# Fitting a Helical Minibinder to a Rap1a Domain Protein

The site on this Rap1a immunity protein domain-containing protein from Brevundimonas posed a problem of mixed chemistry. Its helices presented aliphatic and aromatic side chains among glutamines and charged groups, so a partner had to cover nonpolar surface without stranding polar atoms away from water. All structures and binding outcomes described here were predicted computationally, and none was measured.

Target sequence: MILAAMMATALLGADLSDMPTESAADLQCMGLLAVAIDDPAASEELKQQYTGGMMYYLGRLEGRDPARNWIGRMLEYTDSTPVQQVRSHSQRCGQELIAKGQEIFTQLDRQP

Starting minibinder, 78 residues: NELEEILELIEDAAEEAKEEDAEDLYEALKEIAEEVKEAMENADDLDDDEEDAIILRASVRAFYSELQYFRKKRKKKQ

Predicted structure:
């Protein structure tokens, strides 16, 4: 209902209300991957993979608004957001990455 | 639950890879799926942060397995 949507916007969107909803979602995924890179338990190979995922979202953000400093904005987001809240986007971002991988595989496998 | 949803997506990707004779990709995705299954067997011992970390790790590894297969396939054509 409208009240529930307004409360969700006030809790999460207030930090990212300076951008379109699609960009906020991508910034959250970029920030999630940036936090994951800093985990000392992550192997170097895994950190490279997280960096690649981070670059994917950066590309999406820059594609919509190439003039904005998205890295700086991401750092503000991760600095001001509890790490558990940043990590709470793991399923959405993970599902999106899996779907993208499948899309790429399917598109290229079908080319003559 | 969230682990089960990610597992299902990875298993679907593995089945598609098998159907297309992408054996190396199939094996990589199956290995990731088995790791998620092991986490699900121990889910009562996981807090939310641990579960989220497993989900992200598995998802990113699956994504990269798809990309690695594509790169190798294009190099063979060259």
């Amino acid at each position: 209902m409208i009240l529930a949507a307004m409360m969700a916007t006030a809790l999460l969107g207030a930090d990212l209300s300076d951008m379109p909803t699609e960009s906020a979602a991508d910034l959250q995924c970029m920030g999630l991957l940036a936090v994951a890179i800093d985990d000392p338990a992550a192997s170097e190979e895994l950190k490279q993979q997280y960096t690649g995922g981070m670059m994917y979202y950066l590309g999406r953000l820059e594609g919509r608004d190439p003039a904005r400093n998205w890295i700086g904005r991401m750092l503000e987001y991760t600095d001001s957001t509890p790490v558990q809240q940043v990590r709470s986007h793991s399923q959405r971002c993970g599902q999106e990455l899996i779907a993208k991988g499948q899309e790429i595989f399917t598109q290229l496998d079908r080319q003559p | 639950n969230e682990l089960e949803e990610i597992l299902e997506l990875i298993e679907d990707a593995a089945e598609e890879a098998k159907e297309e004779d992408a054996e190396d990709l199939y094996e990589a995705l199956k290995e990731i799926a088995e790791e998620v299954k092991e986490a699900m067997e121990n889910a009562d011992d996981l807090d939310d942060d641990e579960e989220d970390a497993i989900i992200l790790r598995a998802s990113v590894r699956a994504f990269y397995s798809e990309l690695q297969y594509f790169r190798k396939k294009r190099k063979k054509k060259q």

The binder met the target mainly through helices 1 and 3. Each round altered the working design, meaning the best sequence up to that point, and substitutions were carried forward only if they improved on it.

## Round 1: Ser65Ala/Glu66Arg

Ser65Ala/Glu66Arg, in helix 3, was predicted to diminish binding. Position 65 made no lasting contact in either form. Arg66 stayed against target Gly101 and Gln102, adding hydrogen bonds to Gln102 and the Ile98 backbone. However, binder Ile6, Ala13 and Ala22 lost contacts, which may have outweighed the new bonds.

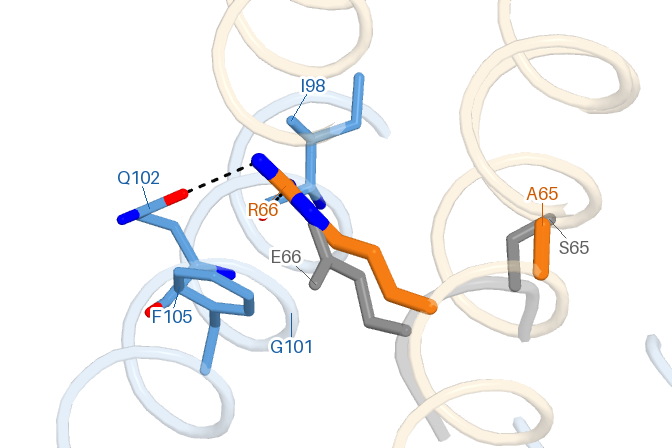
Ser65Ala/Glu66Arg, with old side chains gray, new ones orange, and target Ile98, Gly101, Gln102 and Phe105 blue. Here and below, any dashes link polar atoms that lie close in one sampled model; the description keeps to bonds found in a majority of the models.

## Round 2: Leu56Val

Leu56Val, in helix 3, was predicted to be tolerated, without benefit. Leucine had rested against target Leu32, Leu33 and Tyr50, and the shorter valine exchanged Leu33 for Ser90. It apparently still covered enough of this hydrophobic patch.

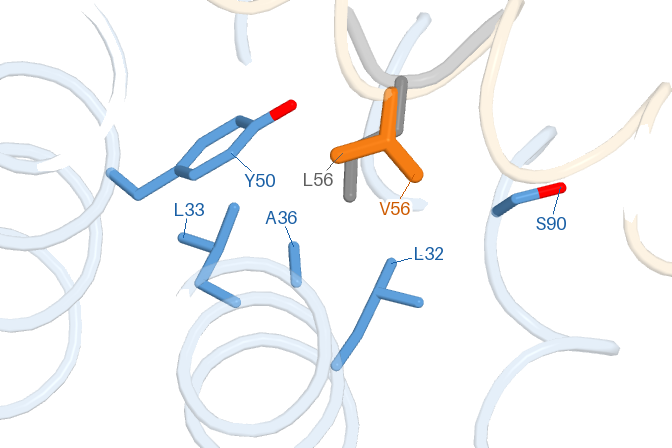
Leu56Val with target Leu32, Leu33, Tyr50 and Ser90.

## Round 3: Glu5His/Tyr69Ile

Glu5His/Tyr69Ile left the modelled interaction about as strong as before. In helix 1, histidine kept the glutamate's hydrogen bond to target Gln95 but lost the one to Gln91. In helix 3, isoleucine took over the tyrosine's contact with target Phe105.

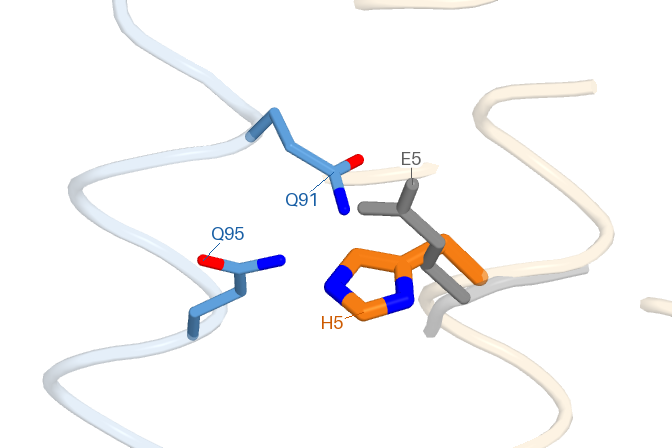
Glu5His with target Gln91 and Gln95.

## Round 4: Leu56Glu

Leu56Glu gave a poorer predicted binder. The glutamate formed a salt bridge with target Arg87 and touched Leu32 and Ser90, but relinquished Leu33 and Tyr50. The ion pair probably could not repay the lost packing and the cost of desolvating a carboxylate beside nonpolar residues.

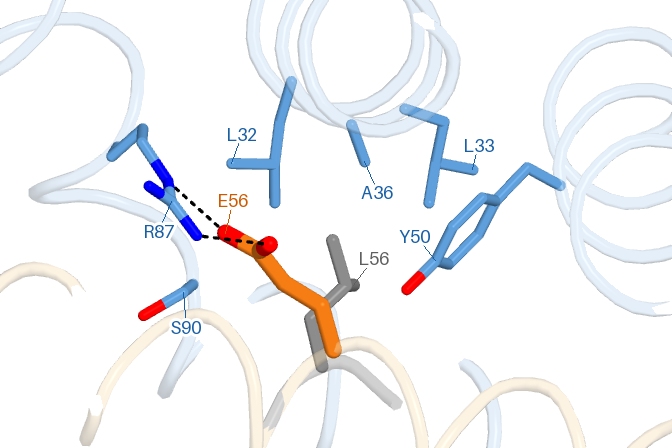
Leu56Glu with target Leu32, Leu33, Tyr50, Arg87 and Ser90.

## Round 5: Ile10Trp/Phe70Tyr

Ile10Trp/Phe70Tyr was predicted to be severely damaging. Ile10 in helix 1 had touched target Ile98, and Phe70 in helix 3 had touched target Leu108. The altered binder could not be placed reliably, leaving no new contacts to interpret. Crowding by tryptophan was plausible, but either substitution could have been responsible.

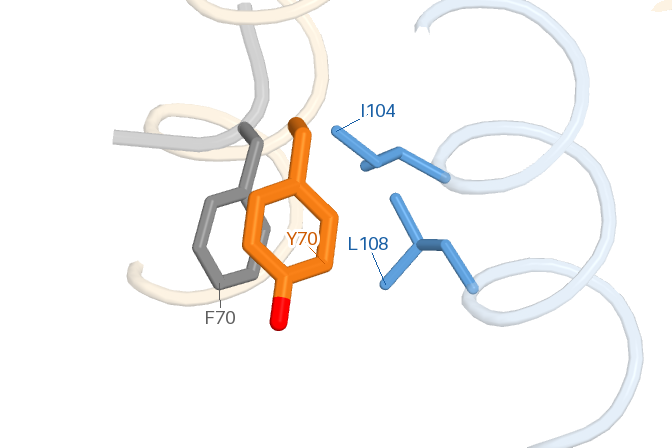
Phe70Tyr with target Ile104 and Leu108.

## Round 6: Ala13Met/Phe70Leu

The Ala13Met/Phe70Leu variant was inferior by the score. Met13, in helix 1, added target Ile98 to alanine's contact with Gln102, while Leu70 added target Ile104 and Phe105 to Leu108. Binder Ile10, Ala22 and Phe63 meanwhile lost contacts, suggesting that the local gains disturbed the fit elsewhere.

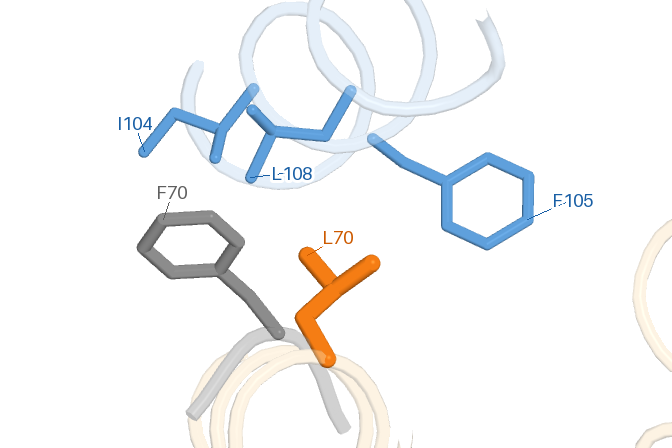
Phe70Leu with target Ile104, Phe105 and Leu108.

## Round 7: Glu2Asp/Arg57Lys

Predicted binding hardly moved with Glu2Asp/Arg57Lys. Position 2 in helix 1 still met target Gln91, and position 57 in helix 3 still met target Leu46. Both substitutions conserved charge as well as partner, which likely explained the neutral result.

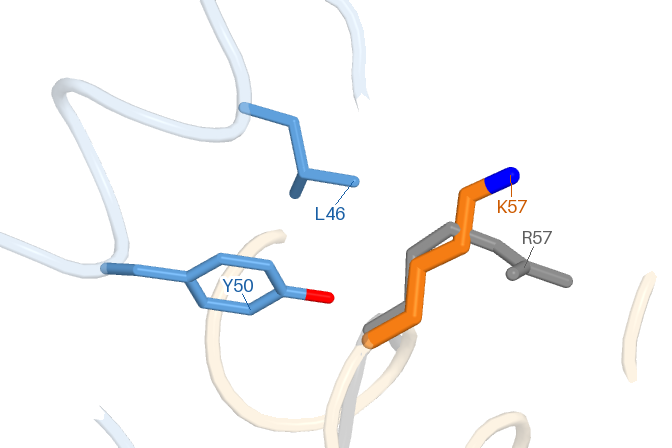
Arg57Lys with target Leu46 and Tyr50.

## Round 8: Asp52Ser

Asp52Ser, in helix 3, was roughly level with the working design by the score. Aspartate had leaned against target Ser90, whereas serine formed a hydrogen bond with it. The negative charge therefore seemed dispensable.

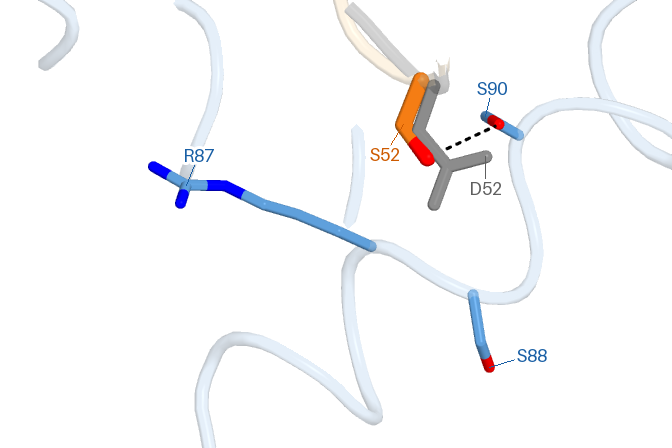
Asp52Ser with target Arg87, Ser88 and Ser90.

## Round 9: Tyr69His

Tyr69His gave a comparable predicted binder. The smaller ring lay against target Phe105, as tyrosine and isoleucine had, suggesting that this helix 3 position made few chemical demands.

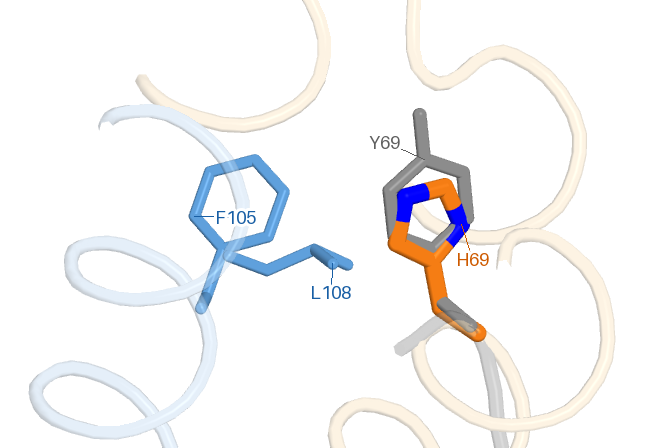
Tyr69His with target Phe105 and Leu108.

## Round 10: Ala13Phe

Ala13Phe, in helix 1, was predicted to boost binding and entered the working design. Alanine had reached only target Gln102, whereas phenylalanine spanned Gly101, Gln102 and Phe105. Glycine, lacking a side chain, leaves a hollow on a helix, and the ring probably filled it while meeting an aromatic neighbour. Binder Glu66 and Phe70 also gained contact with target Phe105, although binder Tyr69 lost it and Lys73 lost its salt bridge to target Asp109.

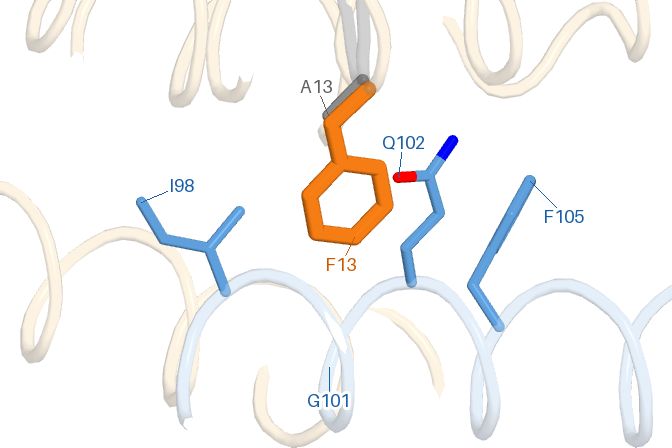
Ala13Phe with target Ile98, Gly101, Gln102 and Phe105.

## Round 11: Leu56Ile

Leu56Ile was predicted to be neutral in the working design, which now carried Phe13. Isoleucine retained target Leu32 and Leu33 but released Tyr50. Taken with valine and glutamate, it suggested that nonpolar character mattered more here than exact shape.

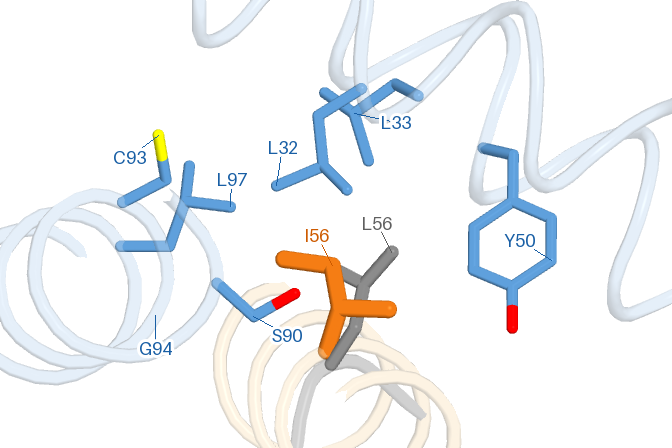
Leu56Ile with target Leu32, Leu33, Tyr50 and neighbouring residues.

## Round 12: Glu16Thr/Ala53Val

Glu16Thr/Ala53Val made little difference to the modelled interaction. In helix 1, threonine preserved the hydrogen bond to target Gln102 and the contact with Phe105, but lost the bond to Thr106. In helix 3, valine reached target Arg87, where alanine had had no regular partner. Loss and gain may have cancelled.

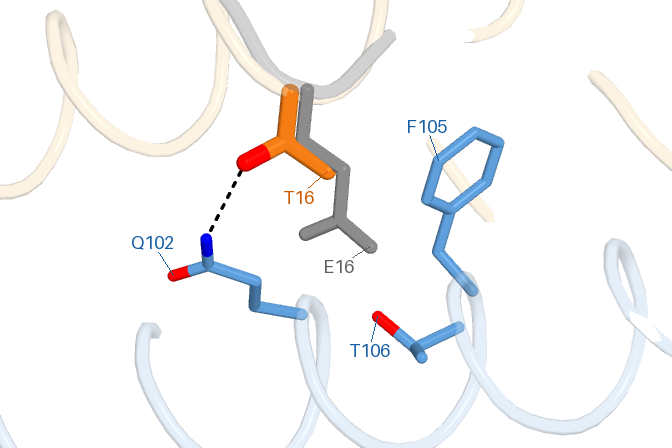
Glu16Thr with target Gln102, Phe105 and Thr106.

## Round 13: Ala22Ser

The modelled interaction got weaker with Ala22Ser, in the loop after helix 1. Both residues touched target Phe105, so the contacts alone did not explain the decline. A hydroxyl may have been less suited than a plain methyl group to that nonpolar ring.

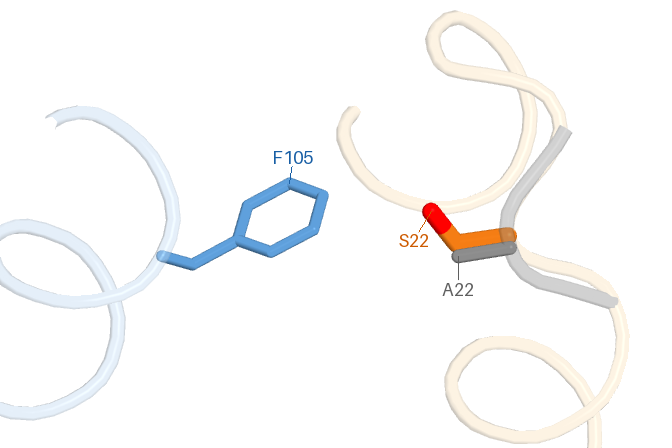
Ala22Ser with target Phe105.

## Round 14: Asp12Glu

Asp12Glu, in helix 1, was inferior by the score. Either acid only grazed target Gln102. Binder Glu66 lost contact with target Phe105, but nothing clearly connected that loss to the added methylene group.

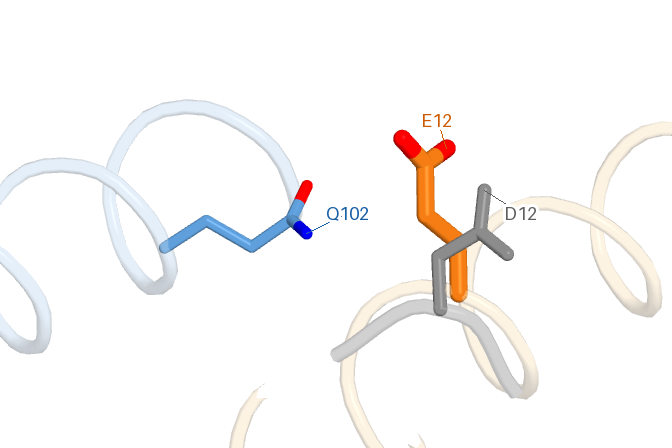
Asp12Glu with target Gln102.

## Round 15: Val60Ser/Phe70Glu

Val60Ser/Phe70Glu, in helix 3, was predicted to be advantageous, and both substitutions joined Phe13 in the working design. Local contacts did not explain the gain. Ser60 kept target Tyr50 but lost Gln49, while Glu70 kept target Leu108, lost Phe105 and sat near the like charge of Asp109.

The benefit may have arisen in helix 1. Binder Glu16 gained a salt bridge to target Arg110, and binder Glu20 left target Asp109 to meet Arg110 and hydrogen-bond with the Gln111 backbone. Neither substitution could be credited alone.

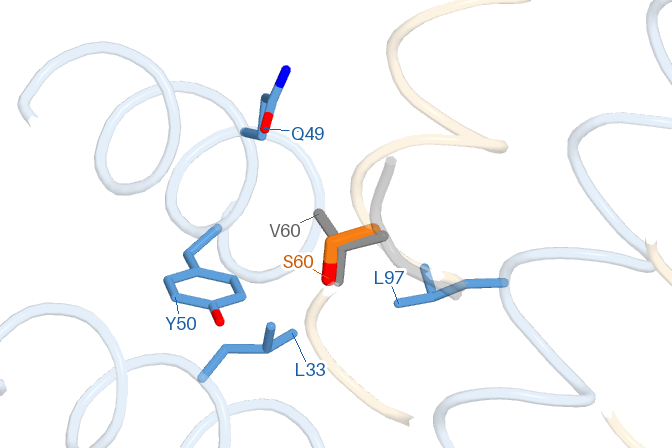
Val60Ser with target Leu33, Gln49, Tyr50 and Leu97.

## Round 16: Ala62Glu

Ala62Glu, in helix 3, gave a far poorer predicted binder. Alanine had merely brushed target Ile98, whereas glutamate pressed against it, and binder Ile6 and Glu20 lost interactions elsewhere. A larger, charged group probably fitted badly into this nonpolar space.

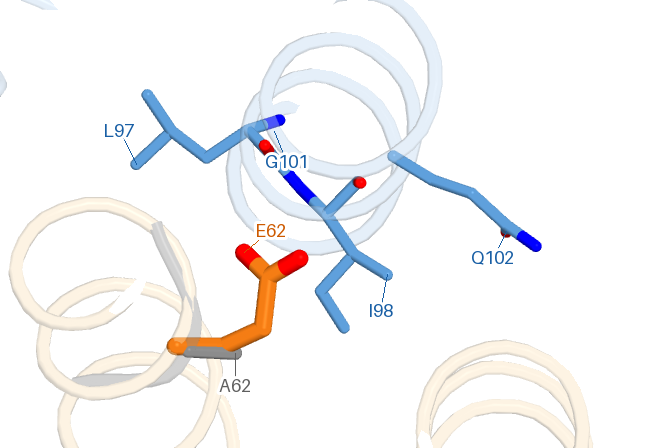
Ala62Glu with target Leu97, Ile98, Gly101 and Gln102.

## Round 17: Phe13Lys

Phe13Lys was predicted to diminish binding sharply. Lysine retained target Gln102, touched Ile98 and hydrogen-bonded to its backbone, but abandoned Gly101 and Phe105. Binder Glu16 and Glu20 also lost hydrogen bonds. Methionine had likewise reached Ile98 rather than Gly101 and Phe105, supporting the inference that the ring's placement mattered more than length alone.

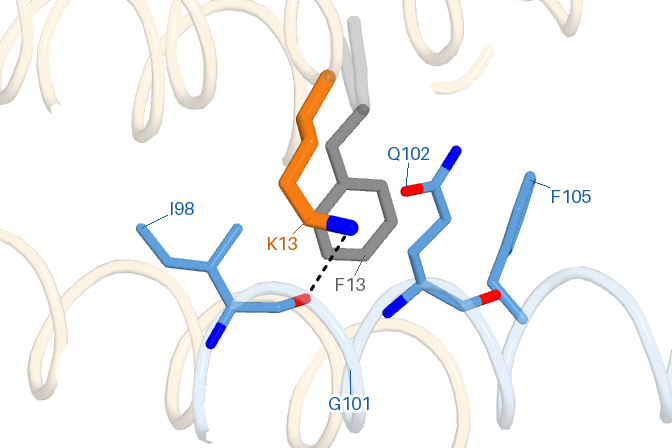
Phe13Lys with target Ile98, Gly101, Gln102 and Phe105.

## Round 18: Glu16Gln/Ser59Thr

With Glu16Gln/Ser59Thr, the modelled interaction got weaker. Neutral Gln16 kept target Gln102 and Phe105 but lost the Arg110 salt bridge and the Thr106 hydrogen bond. In helix 3, Thr59 still touched target Gly94 and Ile98 but lacked serine's hydrogen bond to the Gly94 backbone. Either substitution could have caused the decline.

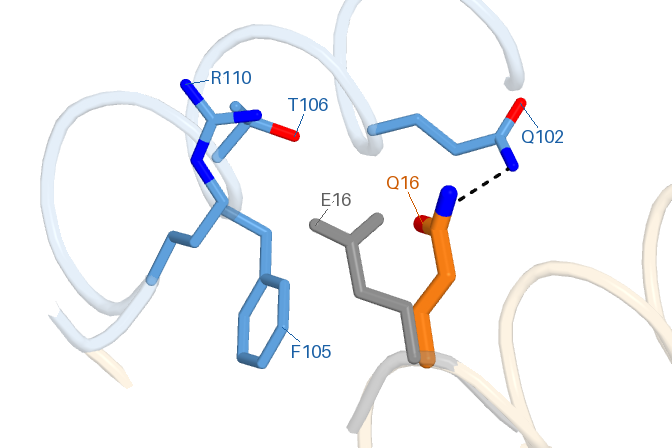
Glu16Gln with target Gln102, Phe105, Thr106 and Arg110.

## Round 19: Asp12Arg

Asp12Arg was predicted to be tolerated but offered no advantage. Like aspartate, arginine only skimmed target Gln102. Indifference to charge reversal suited a peripheral position, though it left the earlier glutamate penalty unexplained.

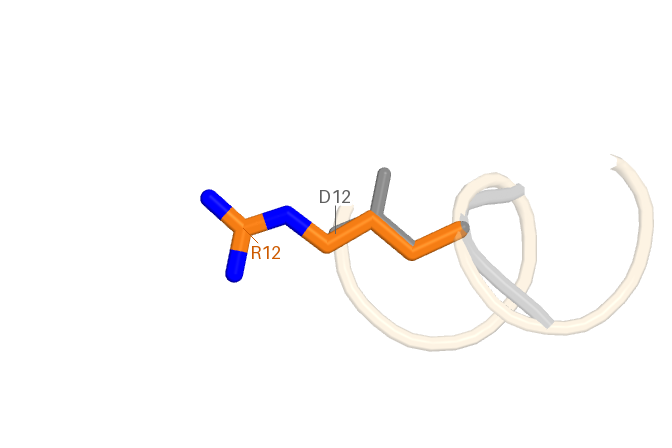
Asp12Arg, with no target residue near enough to be drawn.

## The resulting design: Ala13Phe/Val60Ser/Phe70Glu

The best design carried Ala13Phe/Val60Ser/Phe70Glu. It was a far better predicted binder than the starting sequence, and its interface was modelled with confidence.

Final sequence: NELEEILELIEDFAEEAKEEDAEDLYEALKEIAEEVKEAMENADDLDDDEEDAIILRASSRAFYSELQYERKKRKKKQ

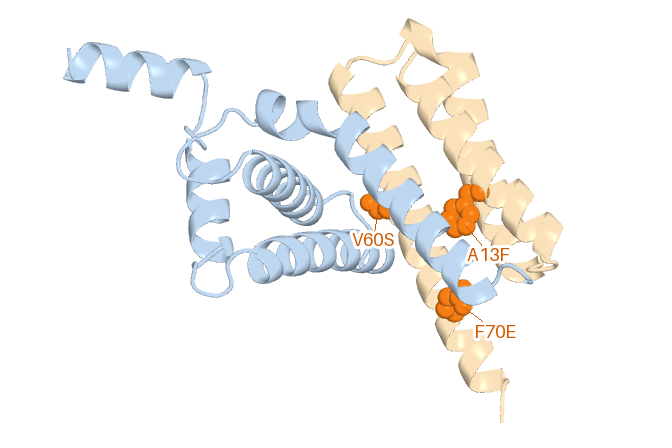
The final complex, with the target pale blue, the binder pale orange and the Ala13Phe/Val60Ser/Phe70Glu side chains as orange spheres.

## What the predictions favored

The predictions favored nonpolar cover along the target helix bearing Ile98, Gly101 and Phe105. Binder Ile6, Leu9 and Ile10 met target Ile98, while binder Ala22 and Leu25 met target Phe105. The clearest preference was for phenylalanine at binder position 13, reaching across target Gly101 to Phe105. In helix 3, Phe63 lay against target Tyr56, Leu97 and Lys100 but was never varied, and position 56 called for an aliphatic side chain, whether leucine, isoleucine or valine.

Among polar groups, the favored design had Glu16 facing target Gln102, Thr106 and Arg110, and Ser59 bonding to the target Gly94 backbone, although neither was tested alone. Ser60 and Glu70 were likewise supported only as a pair. Binder positions 2, 5, 52, 57 and 69 accepted the alternatives tried.

The predictions argued against lysine at binder position 13, glutamate at 12, 56 or 62, serine at 22, and the Trp10/Tyr70 combination. Where a charged side chain intruded on this target's nonpolar surface, even a new hydrogen bond or salt bridge did not rescue predicted binding.